# Substitutions in an antibody Fv against a CENP-V/GFA domain-containing protein

The target is a CENP-V/GFA domain-containing protein from Alphaproteobacteria: MHIDGACQCGKITYDAEVDPQDVAICHCTDCQRLTGTAYRVTVSAQRSRFHITSGEPKLYVKTADNGRRRLQFFCSDCGSPIYTTGEDEDAEQVGIRLGTVNQRQEL

The starting Fv, with VH and VL each numbered sequentially: VH: EVQLVQSGGDLVQPGGSLRLSCAVSGFSISNHYMTWVRQAPGRGLEWVSLITLVGKLYYADSVKGRFTISRDNSKNTLYLQMNSLRVEDTAVYYCARMGFPRVPPGRIDYWGQGTLVTVSS VL: DIQMTQSPSALSASVGDRVTITCQASQDIKNYLNWYQQKPGKAPKLLIYDASRLQTGVPSRFSGGGSGTDFTFTISSLQPEDIATYYCHQTKSFRVTFGQGTKVELK

Structure prediction before any mutation:
């Protein structure tokens, strides 16, 4: 399924290919703080099928209790969270924040 | 405007040391993968070193143990410390910004102007 | 390390000719391949990223294709200003590597 998306101010845009059945919800307190809501919703894409088409997201590095790091990308102008991924070169997935997806009603 | 301004190139003797600097403006150095690439006279491009978004350090085998990449986020500056220099390290050294920060790293979208390092007795 | 082999190492062509350069990776790099142009005494310039995406401001006569291990770079109609050395570059690994380069000359 082809999607595109943007942050609230429109500075950052992207396109991706996603599996609409690969939507994840996380209720942990870190996700609540990171999103400012009761839960985080992401749709997964293969990294090779995800492309920022305009703008440059800002990075926040979140360190888990086991020492592994998640790269959190957001718009520095409007604060919209965009996507997350792992730190390792073999990370094959990105987690796209569903609220920025133009096709979010189909997911 | 994105700029990468290099300094620190010199003529040094084998076994000597040199530190290259790359002062960046127009972006935060902590938001991008940064890399060093060199080019010996009349030769192709050779990757030297890379620092990841989380500060992990990678080196080409030809320089590992002799060169150290580092960054100072408060000065927005990338460094390459070169020790135990050899004649074959003679090259123009480029610092470079890898584009949109992602994993795996992206294309190089901005290059410094290059700085010549000459190693000869 | 991932080795990148360019072919040919040099070529001569006339203005208006179609020029094709190939790049082969020693292992699957998906679409994580870039193409650069370098003129004497200058830093390299990005032309193509992620195998086939044209960098902003690059003329449409430049194109790229391929995935996996076999990649092509094409100049559809060679212009005098295209005389340069061209490099492929993989970024699948943090240990990024370049092809050895292809020098393009006027016939």

All structures and outcomes here come from computer predictions of the binding interface, not from measurements.

## Step 1: VH V103N + VL K30Y + VL D50L

Predicted affinity falls sharply with VH V103N + VL K30Y + VL D50L. In the starting design, VH Val103 rests against target Thr85, VL Lys30 forms a salt bridge with target Glu92, and VL Asp50 touches target His51. The variant has no reliable pose, so the cause is unclear. The starting design remains the parent, the best design so far.

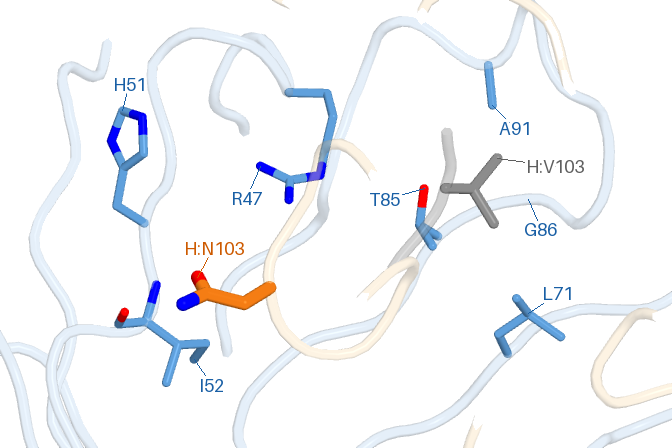
VH V103N overlaid on the parent's pose near target Arg47 and Thr85, with the old side chain gray, the new one orange and target residues blue. In every panel, a dashed line is a polar contact in that particular model; a bond that most other predictions lack is treated as absent in the text.

## Step 2: VH V103L + VL D50L + VL R53L

By the model, VH V103L + VL D50L + VL R53L is far less likely to bind. VL Arg53 pairs with target Asp15 and hydrogen-bonds to target His51, and a leucine side chain can do neither. That loss may contribute, but the variant cannot be placed with confidence, and all three leucines are dropped.

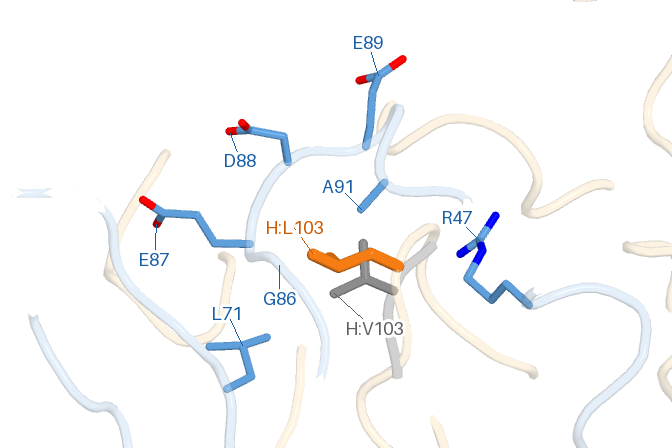
VH V103L near target Arg47, Leu71 and Glu89.

## Step 3: VL R53M + VL S93G + VL R95T

VL R53M + VL S93G + VL R95T is expected to reduce affinity greatly. It removes the polar contacts of VL Arg53 and the hydroxyl that links VL Ser93 to target Glu89, which VL Arg95 only grazes. No dependable complex emerges to show which loss matters, and the parent stays.

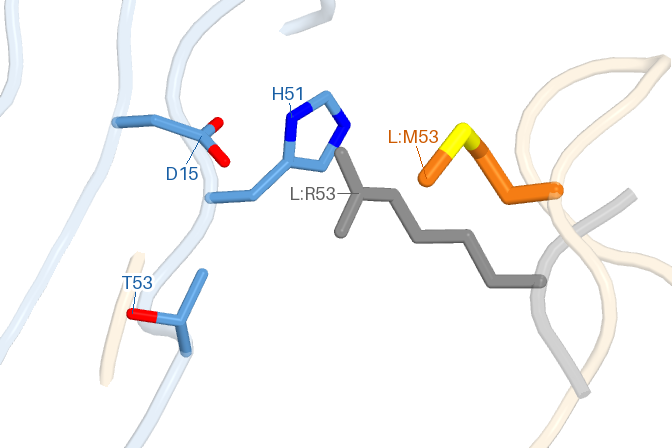
VL R53M beside target Asp15, His51 and Thr53.

## Step 4: VH P101N

Predicted affinity holds roughly steady with VH P101N. The proline lies against target Phe73 and makes a backbone hydrogen bond to target Tyr83. Asparagine instead pairs backbone to backbone with target Ile52, while VL Tyr32 gains a hydrogen bond to target Arg47. The trade appears even, and the parent is kept.

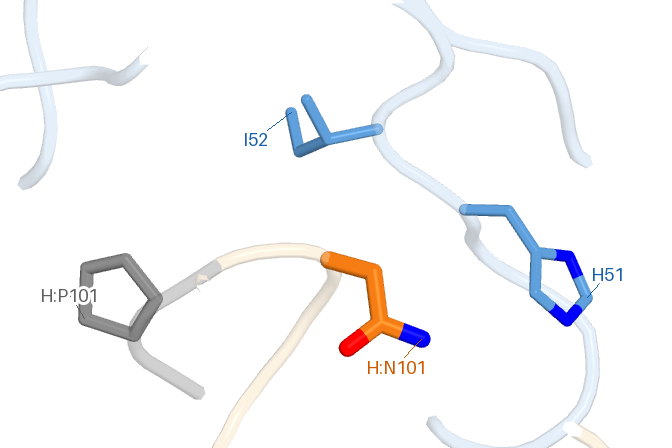
VH P101N near target His51 and Ile52, with the parent overlaid on the new pose.

## Step 5: VH N31Y

With VH N31Y, predicted affinity drops steeply. VH Asn31 only brushes target Lys58 and Leu59. A tyrosine ring may be too bulky here, though the model finds no convincing pose to confirm this. Asparagine stays.

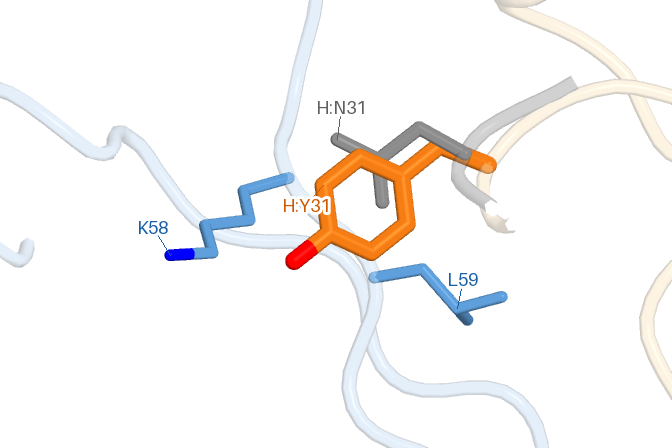
VH N31Y beside target Lys58 and Leu59.

## Step 6: VH H32R

VH H32R makes the Fv much less likely to bind, by the model. VH His32 makes only faint contact with target Glu56. Arginine offers a complementary charge, yet the variant has no trustworthy pose, so the contacts do not explain the result. The parent is unchanged.

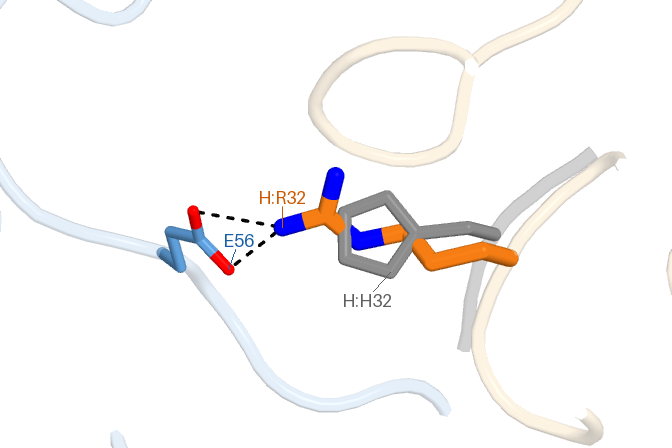
VH H32R beside target Glu56.

## Step 7: VH F100L

VH F100L is expected to leave affinity about the same. Phenylalanine sits against target Ile52, Pro57 and Tyr83, whereas leucine meets target Ile52 and Glu56. VH Val103 also gains packing against target Arg47. The aromatic ring seems dispensable, but the substitution is not adopted at this step.

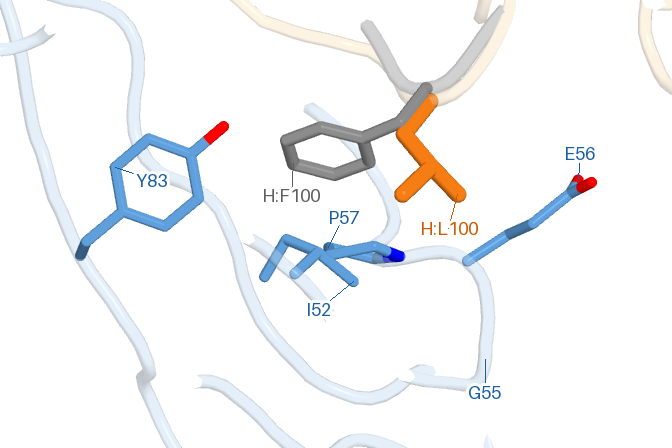
VH F100L among target Ile52, Glu56, Pro57 and Tyr83.

## Step 8: VH H32Y + VL N31F + VL R53N

A large fall in predicted affinity follows VH H32Y + VL N31F + VL R53N. Phenylalanine cannot reproduce the hydrogen bond from VL Asn31 to the backbone of target Ser48, and VL position 53 loses the charge that pairs with target Asp15. Tyrosine adds bulk near target Glu56. With the pose uncertain, any of these could contribute, and none is kept.

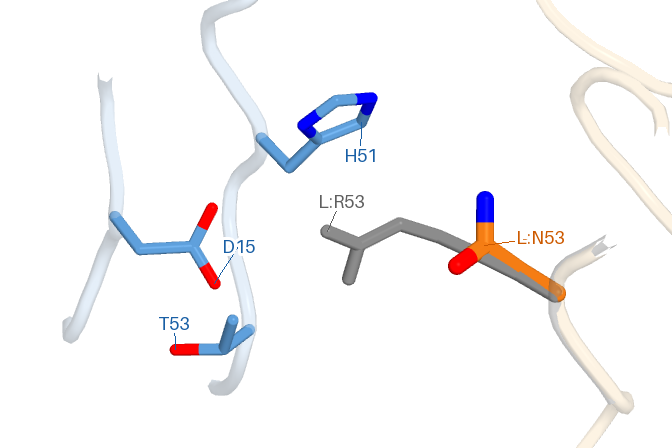
VL R53N overlaid on the parent's pose near target Asp15, His51 and Thr53.

## Step 9: VH D109T + VL F94Y

The model rates VH D109T + VL F94Y far less likely to bind. Threonine removes a negative charge close to the equally negative target Glu56, and tyrosine adds only a hydroxyl to a ring lying against target Asp88 and Glu89. These contacts do not explain why the variant lacks a reliable pose. The parent stands.

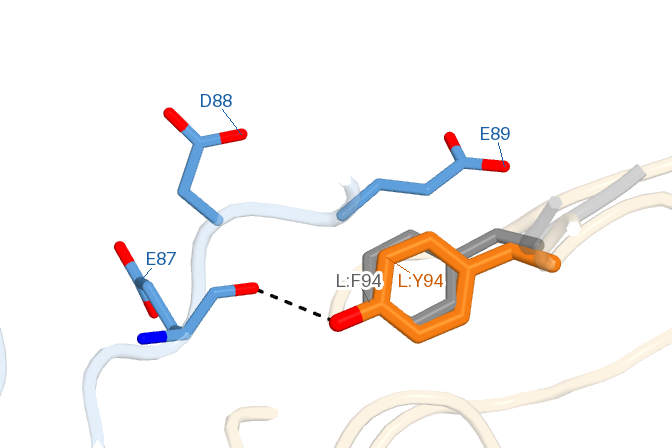
VL F94Y beside target Glu87, Asp88 and Glu89.

## Step 10: VL K92N + VL S93E

VL K92N + VL S93E is expected to reduce affinity severely. VL Lys92 lightly touches target Glu89, and VL Ser93 hydrogen-bonds to it. Removing a positive charge and adding a negative one plausibly repels this acidic loop, although the modelled complex is too uncertain to show it. Both are discarded.

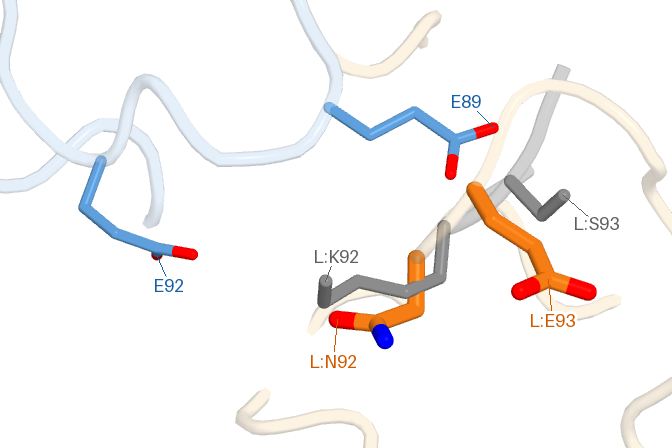
VL K92N + VL S93E near target Glu89 and Glu92.

## Step 11: VH N31W

Predicted affinity plunges with VH N31W. Like tyrosine, tryptophan yields no credible pose when it replaces the small residue skimming target Lys58 and Leu59. Together, these steps suggest that large aromatics suit this position poorly, and asparagine remains.

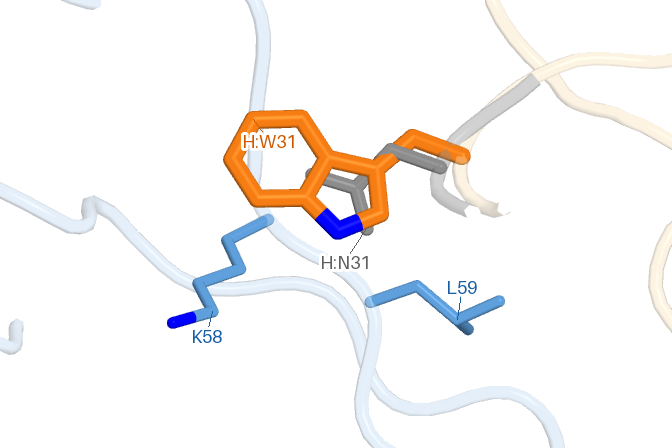
VH N31W beside target Lys58 and Leu59.

## Step 12: VH F100L + VH P101N

Predicted affinity rises with VH F100L + VH P101N, which becomes the new parent. The contacts explain little: VH Leu100 only grazes target Ile52 and Tyr83, and VH Asn101 gives up the proline's contacts without finding a steady partner. VH Val103 does gain packing against target Arg47.

Each substitution was about neutral alone, so the benefit belongs to the pair. Perhaps removing both a bulky ring and proline's backbone constraint lets the CDR-H3 loop settle differently.

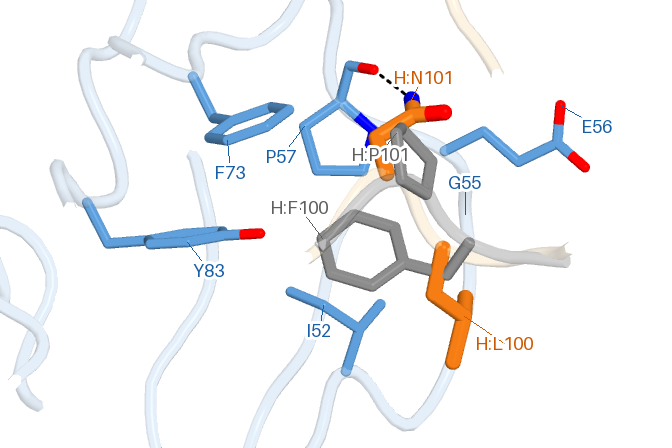
VH F100L + VH P101N among target Ile52, Glu56, Phe73 and Tyr83.

## Step 13: VH H32R + VH L53P + VL F94Y

VH H32R + VH L53P + VL F94Y is expected to enhance affinity, and all three are carried forward. VH Arg32 turns a faint contact with target Glu56 into a salt bridge. VH Pro53 rests on target Leu59, as the leucine did. VL Tyr94 keeps its contacts with target Glu89 and adds a hydrogen bond to the backbone of target Glu87.

Nearby, VH Leu100 gains packing and a backbone hydrogen bond with target Glu56. VH Asn31 loses its hydrogen bonds to the target backbone and shifts its packing from target Lys58 to Leu59.

No single substitution can take the credit. VH H32R alone, and VL F94Y alongside VH D109T, fared badly in the starting design, so their effects probably depend on the surrounding sequence.

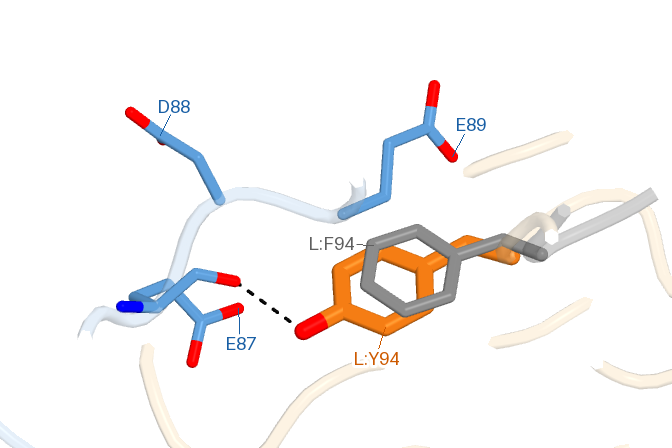
VL F94Y next to target Glu87, Asp88 and Glu89.

## Step 14: VH N101K

With VH N101K, the Fv is much less likely to bind, by the model. The parent's asparagine now leans on target Glu56, whereas lysine lies against target Ile52 and Ser54 and forms no salt bridge. Gains elsewhere, including a salt bridge from VL Lys92 to target Glu92, do not compensate. A long, charged side chain may fit poorly where compact proline and asparagine are tolerated. The parent is retained.

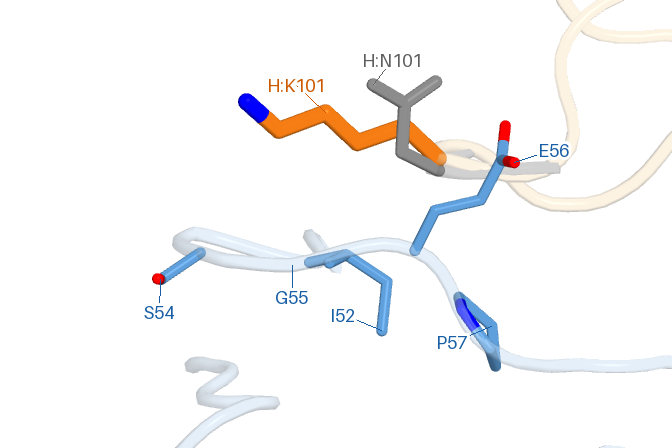
VH N101K near target Ile52, Ser54 and Glu56.

## Step 15: VH Y33H + VH V54F + VL R53D

Predicted affinity falls heavily with VH Y33H + VH V54F + VL R53D. VH Val54 nestles against target Val61, Arg69 and Glu87; phenylalanine leaves target Arg69 and adds target Leu59 and Leu71. VH His33 loses the tyrosine's light touch on target Leu71 and Glu87, and VL Asp53 leaves target His51.

The pose shifts, and the salt bridge from VH Lys56 to target Asp88 disappears, as does the hydrogen bond from VH Leu100 to target Glu56. The larger ring may displace the Fv, but its effect is not isolated. None of the three is kept.

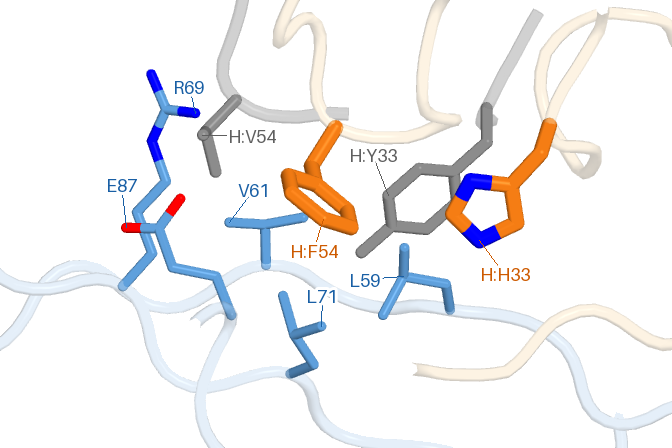
VH Y33H + VH V54F among target Leu59, Val61, Arg69, Leu71 and Glu87.

## Step 16: VL R53Q

By the model, VL R53Q is more likely to bind, and it is kept. In this parent, VL Arg53 merely rests against target His51, without its original salt bridge. Glutamine makes no lasting contact. VH Lys56 gains packing against target Glu87, while VL Tyr32 loses its hydrogen bond to the backbone of target Ser48.

The arginine may have become expendable, though the contacts do not clearly explain the gain. Earlier replacements here all came with other substitutions, so they never showed that it was essential.

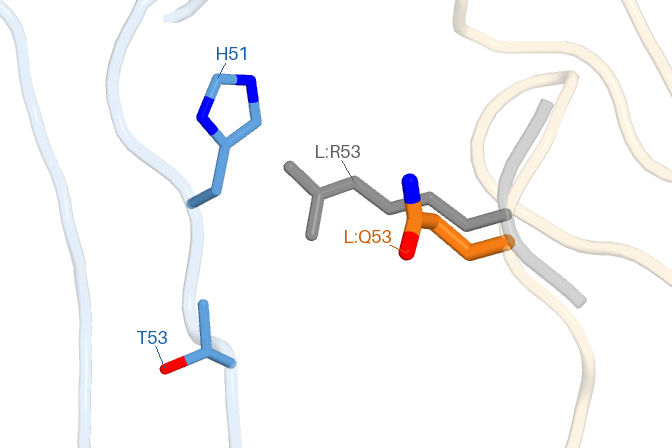
VL R53Q beside target His51 and Thr53.

## The final design

The best design comes from step 16 and carries VH H32R + VH L53P + VH F100L + VH P101N + VL R53Q + VL F94Y. Its interface is modelled with confidence, and its predicted affinity is far above that of the start.

Final sequence: VH: EVQLVQSGGDLVQPGGSLRLSCAVSGFSISNRYMTWVRQAPGRGLEWVSLITPVGKLYYADSVKGRFTISRDNSKNTLYLQMNSLRVEDTAVYYCARMGLNRVPPGRIDYWGQGTLVTVSS VL: DIQMTQSPSALSASVGDRVTITCQASQDIKNYLNWYQQKPGKAPKLLIYDASQLQTGVPSRFSGGGSGTDFTFTISSLQPEDIATYYCHQTKSYRVTFGQGTKVELK

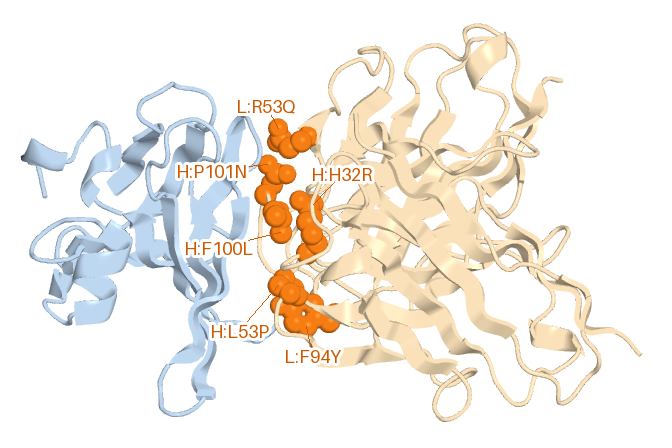
The whole final complex, with the target pale blue, the binder pale orange and side chains that differ from the start as orange spheres.

## What this target wants from a binder

The predictions favor well-placed positive charges facing two acidic sites: VH Arg32 at target Glu56, and VH Lys56 at target Glu87 and Asp88. Along that second site they favor an aromatic that can hydrogen-bond, VL Tyr94. Both VH Arg32 and VL Tyr94 are supported only in combination, after CDR-H3 has changed.

Modest nonpolar side chains supply the packing. VH Pro53 and Val54 cover target Leu59 and Val61, while VH Leu100 and Val103 meet around target Phe73. Compact, neutral VH Asn101 hydrogen-bonds to the backbone of target Gly55, and a neutral glutamine suffices at VL position 53.

The predictions disfavor large aromatics at VH position 31 and lysine at VH position 101. Less certainly, because the evidence comes from combined substitutions, they argue against bulk at VH position 54, replacing VH Val103, and negative charge beside target Glu89.